# Substitutions in a minibinder against a DUF5615 domain-containing protein

The target was a bacterial DUF5615 domain-containing protein.

Target sequence: MKFLFDANLSPRIAVRLAEVGYDASHVVDHGLLAASDEKIAAFSVNGGYVIVSADTDFTTMLALSGHTAPSLVLMRSIDKQTPADQAALLIANLPTVVDELQAGAVVTFARGHLRVRRLPLRPKH

Starting binder sequence: SLEEQLAAIRRRKEAFDKRFLKIDAKQMDEKEEEVIAAGLAKGNNLDLVEYDDPLEERFQRIEGEMTAEEEAILARIAQ

In silico complex, binder last:
Amino acid sequence: MKFLFDANLSPRIAVRLAEVGYDASHVVDHGLLAASDEKIAAFSVNGGYVIVSADTDFTTMLALSGHTAPSLVLMRSIDKQTPADQAALLIANLPTVVDELQAGAVVTFARGHLRVRRLPLRPKH
Amino acid sequence: SLEEQLAAIRRRKEAFDKRFLKIDAKQMDEKEEEVIAAGLAKGNNLDLVEYDDPLEERFQRIEGEMTAEEEAILARIAQ
Repeated sequence: MKFLFDANLSPRIAVRLAEVGYDASHVVDHGLLAASDEKIAAFSVNGGYVIVSADTDFTTMLALSGHTAPSLVLMRSIDKQTPADQAALLIANLPTVVDELQAGAVVTFARGHLRVRRLPLRPKH
Repeated sequence: SLEEQLAAIRRRKEAFDKRFLKIDAKQMDEKEEEVIAAGLAKGNNLDLVEYDDPLEERFQRIEGEMTAEEEAILARIAQ
């Protein structure tokens, strides 16, 4: 399972995840720093990446499209956390949700809890 | 005209989807406040919370009705 950190998160988070054995990189590592959210999503599907992001744009895209990939880790309410704090939070909790992320999910890290919503976010008819 | 009806239902579906996302974000905020008030927001180990939300079931039902309406209009256009 590979993680791709969006431009709104520090590359240092990806480095810390890599230090504990995750396959983690940042959009800057792939020349995607200026890429559209649609291009990042397509890259992530093709490469087998779970996107990690701090804003809701990818959640909106997944909801409107009804797609089953890419999986997304959404980090809410992190403005008072350092990259080290954010990495520690991910490292402590990702083992709980890796099976859901592999199956296709949006995992939201909120204050004091996390939520899993399986993709597609809304059933297609 | 059928084309006007199709455009109208598509606009209604888009507006409904945007409203759903706003309501979902508000529910996340309310759950966060609830967890913090209960003293459960401690350390780095987060509890997994599944939202059993009757409003979400209602949204799925309404979206399904709109999708069925769109499909019926498309079928009539194809004939």

All structures and binding effects described here were predicted computationally rather than measured.

## 1. E to S at position 32

Changing E to S at position 32, in the binder's first helix, was expected to reduce affinity. E32 had formed salt bridges with target R76 and R111, rested against A110 and R111, and hydrogen-bonded to the R111 backbone. The variant could not be placed reliably on the target, but a short, neutral serine probably could not sustain this network.

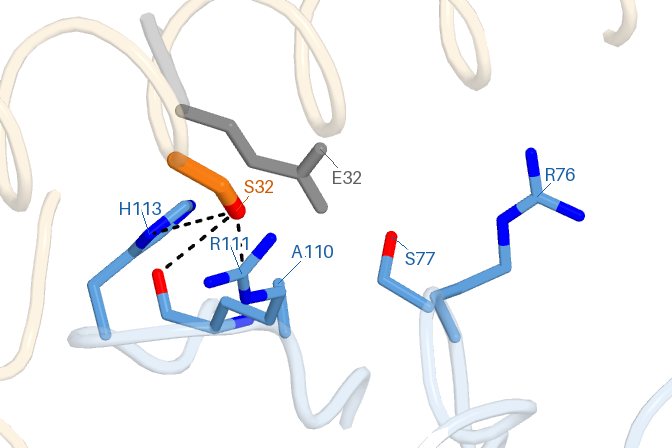
E to S at position 32, with the old side chain in gray, the new one in orange, and target R76, S77, A110, R111 and H113 in blue. Dashes in these pictures mark polar contacts in a single prediction; the text follows the consensus of the predictions, so the two can differ.

## 2. L to W at position 46

Computed binding went down with L to W at position 46, in the binder's loop. L46 had nestled among target L89, N93, F109, G112, H113 and L114, its backbone hydrogen-bonded to N93. The larger indole may have been hard to accommodate in this parent sequence, although no dependable model of the complex was obtained.

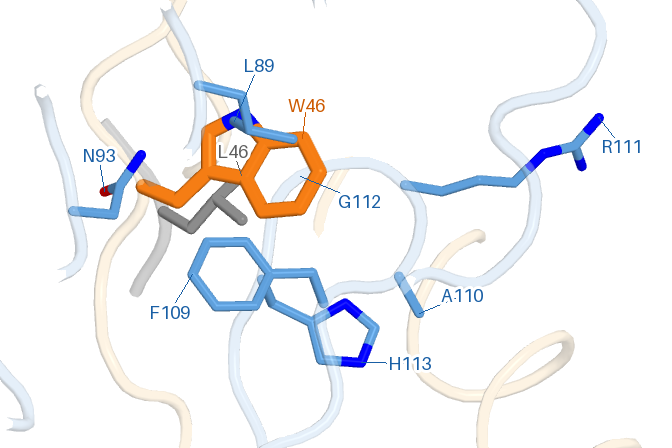
L to W at position 46, with target L89, N93, F109, G112 and H113.

## 3. E to F at position 56

Substituting E to F at position 56, in the second helix, was expected to enhance affinity greatly. Glutamate had only grazed target R117, whereas phenylalanine lay against both R117 and L121. Covering the leucine and the arginine's aliphatic stem plausibly outweighed the loss of binder D17's salt bridge to target R122 and binder F20's contact with R117. This variant became the parent sequence.

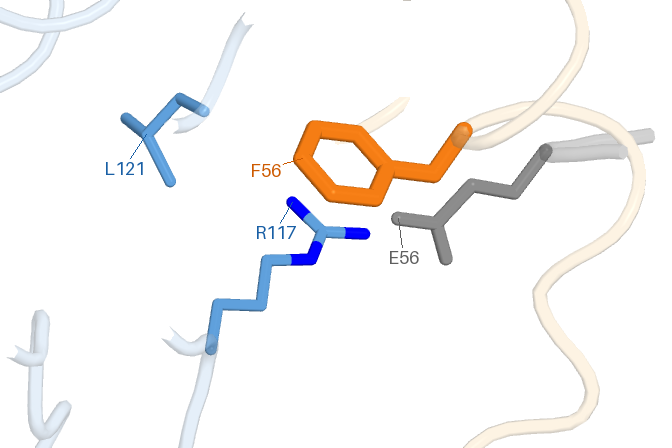
E to F at position 56, with target R117 and L121.

## 4. K to V at position 31

The variant with K to V at position 31, in the first helix, was inferior by the score. Both residues touched target H113, so the contacts did not explain the decline. The lower helix propensity of valine may have contributed.

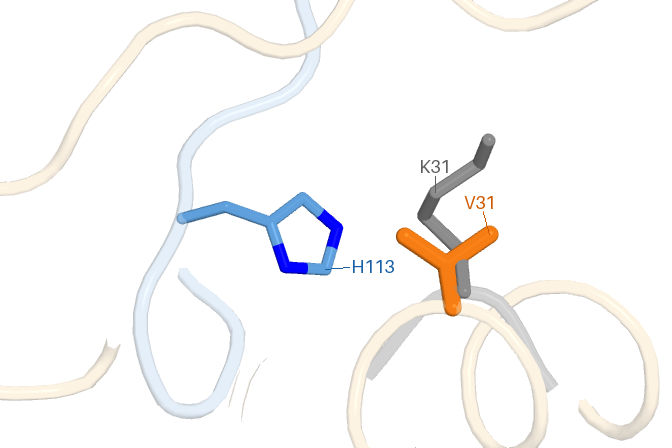
K to V at position 31, with target H113.

## 5. D to E at position 24

Computed binding fell sharply with D to E at position 24, in the first helix. D24 had formed salt bridges with R115 and R117 on a target strand, and the variant's binding geometry was uncertain. Because the charge was preserved, the result suggested that side-chain length mattered here.

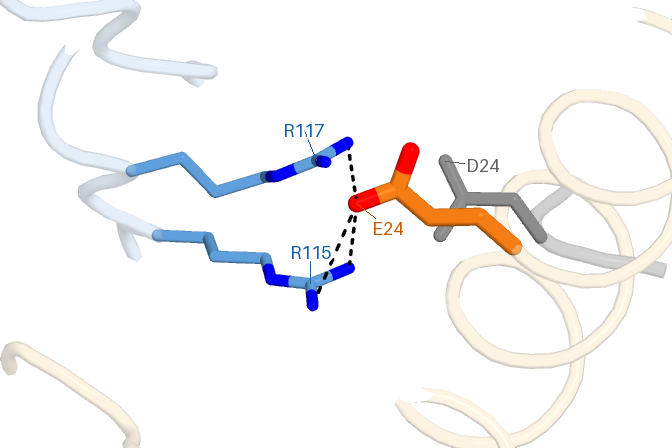
D to E at position 24, with target R115 and R117.

## 6. D to Y at position 24

Changing D to Y at position 24 was expected to reduce affinity severely. No trustworthy arrangement of the complex emerged. Bulky, neutral tyrosine could not reproduce the salt bridges to target R115 and R117, consistent with a preference for a short carboxylate.

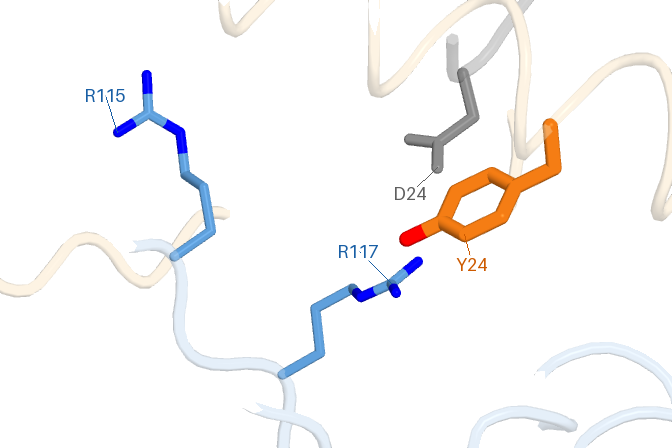
D to Y at position 24, with target R115 and R117.

## 7. Q to W at position 60

The substitution Q to W at position 60, in the second helix, was far inferior by the score. Q60 had hydrogen-bonded to the target L121 backbone and touched L121 and P123. Tryptophan kept these interactions and also reached target A63 and R122, while binder Y51 lost its packing against target H113. The contacts did not readily explain so large a drop, though the ring's bulk may have shifted the binder.

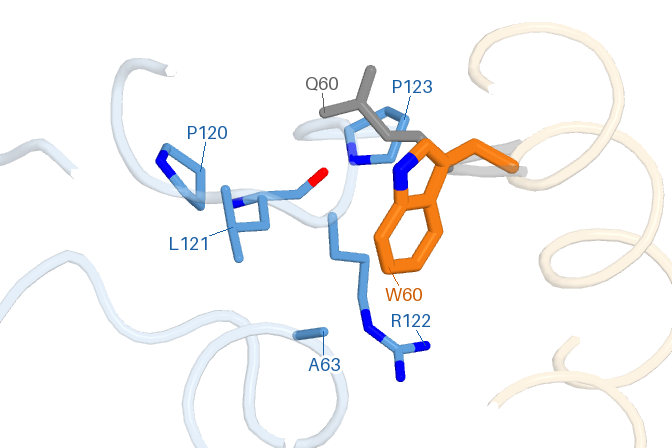
Q to W at position 60, with target A63, P120, L121, R122 and P123.

## 8. D to I at position 53

With D to I at position 53, in the loop, computed binding went down. Aspartate had formed a salt bridge with target R117, whereas isoleucine found no lasting partner. A new contact between binder T67 and target H125 apparently did not make up for the missing charge pair.

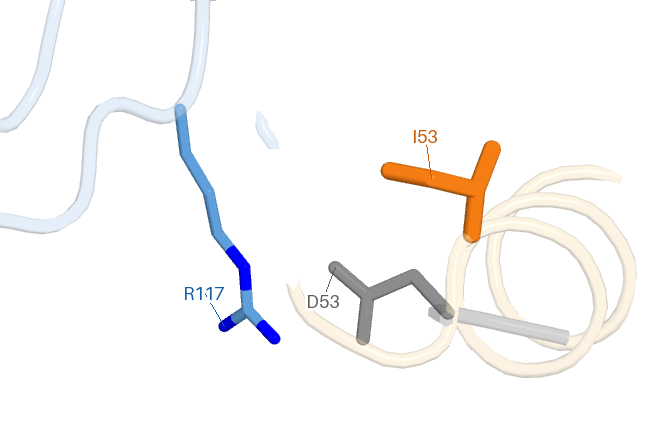
D to I at position 53, with target R117.

## 9. V to Y at position 49

Predicted affinity was essentially unchanged by V to Y at position 49, and the substitution was not kept. Both loop residues leaned on target H113 and made a main-chain hydrogen bond with the L114 backbone. That bond needs no particular side chain, which may explain the tolerance.

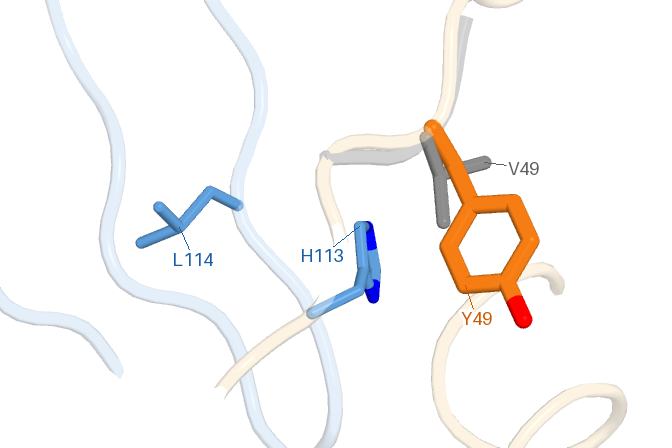
V to Y at position 49, with target H113 and L114.

## 10. E to Q at position 32

Substituting E to Q at position 32 was expected to reduce affinity greatly. Glutamine preserved the packing against target A110 and R111 and the hydrogen bond to the R111 backbone, but exchanged the R76 salt bridge for a hydrogen bond to target S77. Binder Y51 also stopped packing against target H113. Since glutamine nearly matches glutamate in shape, this result and the serine variant together pointed to the negative charge as important.

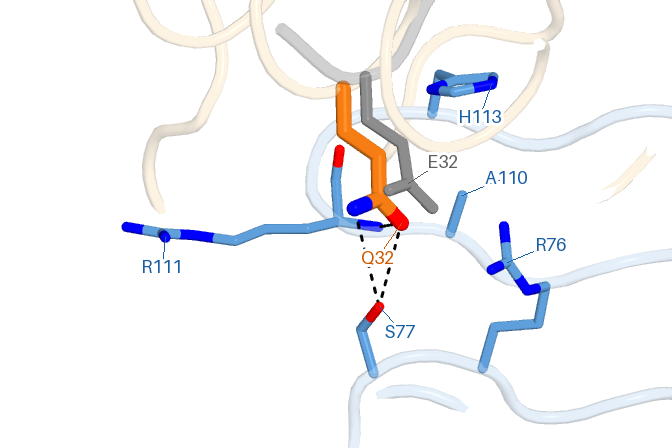
E to Q at position 32, with target R76, S77, A110, R111 and H113.

## 11. E to L at position 63

The variant with E to L at position 63, in the second helix, was far superior by the score. Leucine gave up the salt bridge to target R122 but still lay against that residue and also reached target A63. Binder K13 gained contact with target L64, and binder D17 now touched and hydrogen-bonded to target T60. A nonpolar side chain probably let the binder settle closer to this target helix. The substitution was carried into the parent sequence.

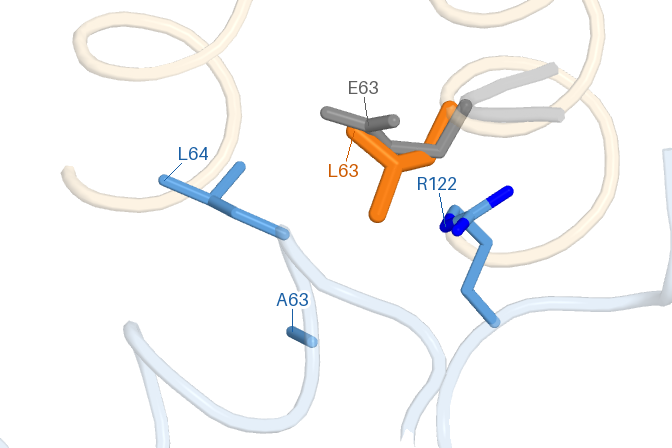
E to L at binder position 63, with target A63, L64 and R122.

## 12. D to T at position 47

Computed binding held about level with D to T at position 47, in the loop. The backbone hydrogen bond to target L114 persisted, suggesting that this position acted chiefly through its main chain. New contacts from binder A25, L46 and Q60 to target R76, F109 and L121, respectively, brought no clear benefit, and D47 was retained.

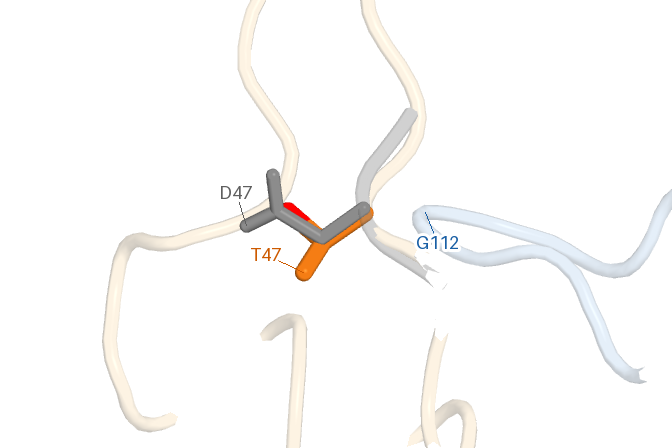
D to T at position 47, with target G112.

## 13. D to V at position 17

Changing D to V at position 17, in the first helix, was expected to enhance affinity. Aspartate had touched and hydrogen-bonded to target T60. Valine instead fitted against T60, A63 and L64, a largely nonpolar patch that probably suited its methyl groups better than a carboxylate.

Nearby, binder E14 gained contact with target L64, and binder L21 moved from target T56 to T59. Binder F59 lost touch with target A63, and binder K13 approached the like-charged target R122, a possible cost. This variant became the parent sequence.

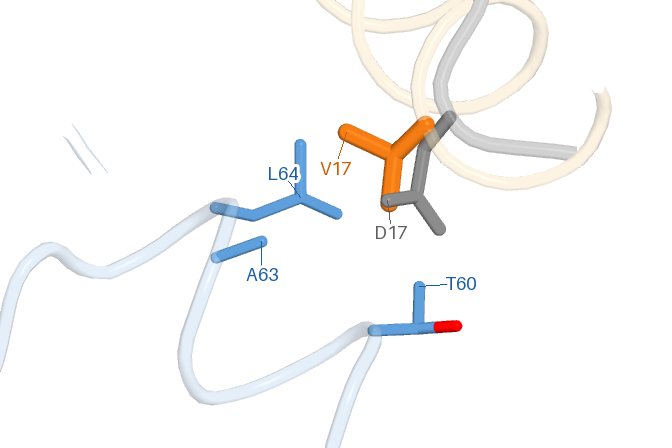
D to V at position 17, with target T60, A63 and L64.

## 14. A to E at position 25

The variant with A to E at position 25, in the first helix, was comparable by the score and was not adopted. A salt bridge to target R76 replaced the alanine's backbone hydrogen bond to the same residue. Binder D29 and E32 already paired with R76 in the parent sequence, so another acid may have been redundant.

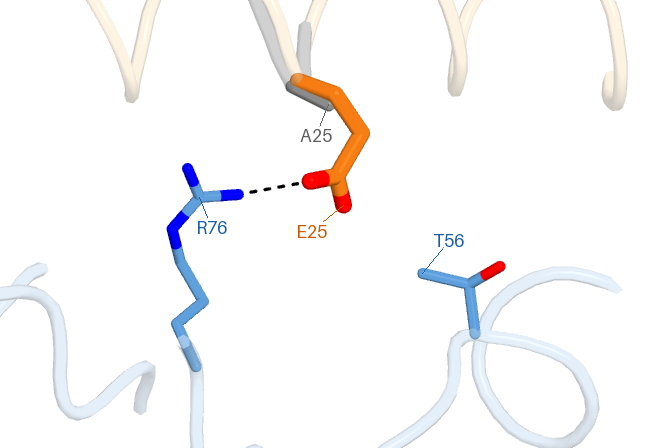
A to E at position 25, with target T56 and R76.

## 15. L to W at position 46

In the parent sequence now carrying V17, F56 and L63, L to W at position 46 left computed binding about the same. Tryptophan kept the backbone hydrogen bond to target N93 and most of leucine's contacts, trading packing against N93 for target F109, A110 and R111. Binder V35 also reached target H113. The contrast with variant 2 suggested that tolerance of the indole depended on the rest of the interface. L46 was retained.

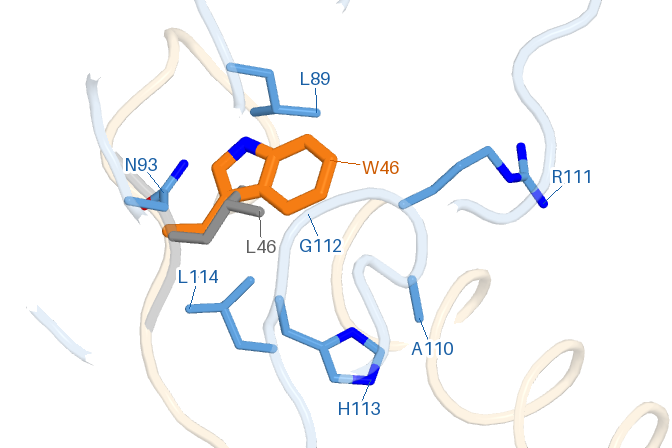
L to W at position 46, with target L89, N93, A110, R111, G112, H113 and L114.

## 16. A to H at position 41

Little change in affinity was expected from A to H at position 41, in the loop. Alanine had scarcely reached target G112, whereas histidine rested on it and hydrogen-bonded to its backbone. The cost of desolvating these polar groups may have offset the new bond, and the substitution was not kept.

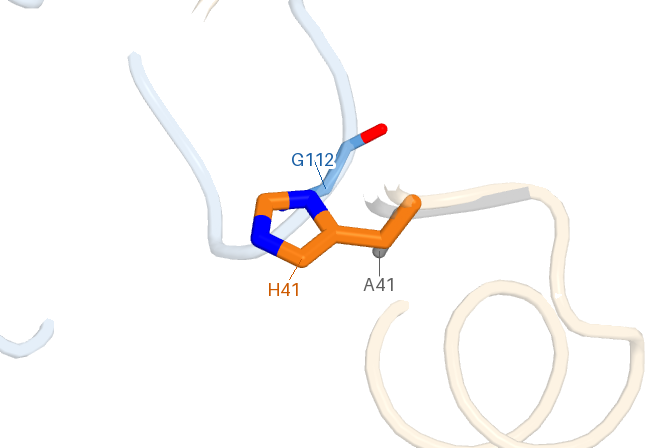
A to H at position 41, with target G112.

## Final design and target preferences

Variant 13 was the best design overall and far superior to the start by the score. It combined D to V at position 17, E to F at position 56 and E to L at position 63, and its interface was predicted with confidence.

Final binder sequence: SLEEQLAAIRRRKEAFVKRFLKIDAKQMDEKEEEVIAAGLAKGNNLDLVEYDDPLFERFQRILGEMTAEEEAILARIAQ

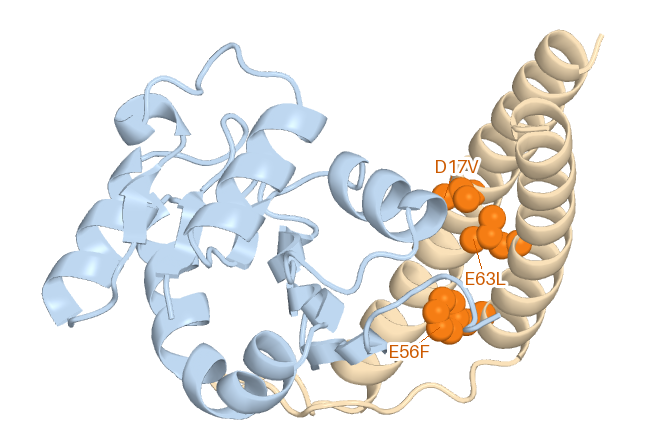
The final complex, with the target in pale blue, the binder in pale orange and side chains that differ from the start as orange spheres.

The predictions favored acidic binder residues opposite target R76, R115 and R117: aspartate at positions 24 and 53, and glutamate at 32. They favored nonpolar residues on the neighboring surface, with V17 against target T60, A63 and L64, F56 against target R117 and L121, and L63 against target A63 and R122. In the binder's loop, L46 supplied broad packing, while positions 47 and 49 paired with the target L114 backbone and tolerated the substitutions tried.

The predictions disfavored lengthening D24, removing the charge at positions 24, 32 or 53, and replacing K31 with valine or Q60 with tryptophan. Tryptophan at position 46 was at best neutral, and added polar contacts at positions 25 and 41 brought no clear computed gain.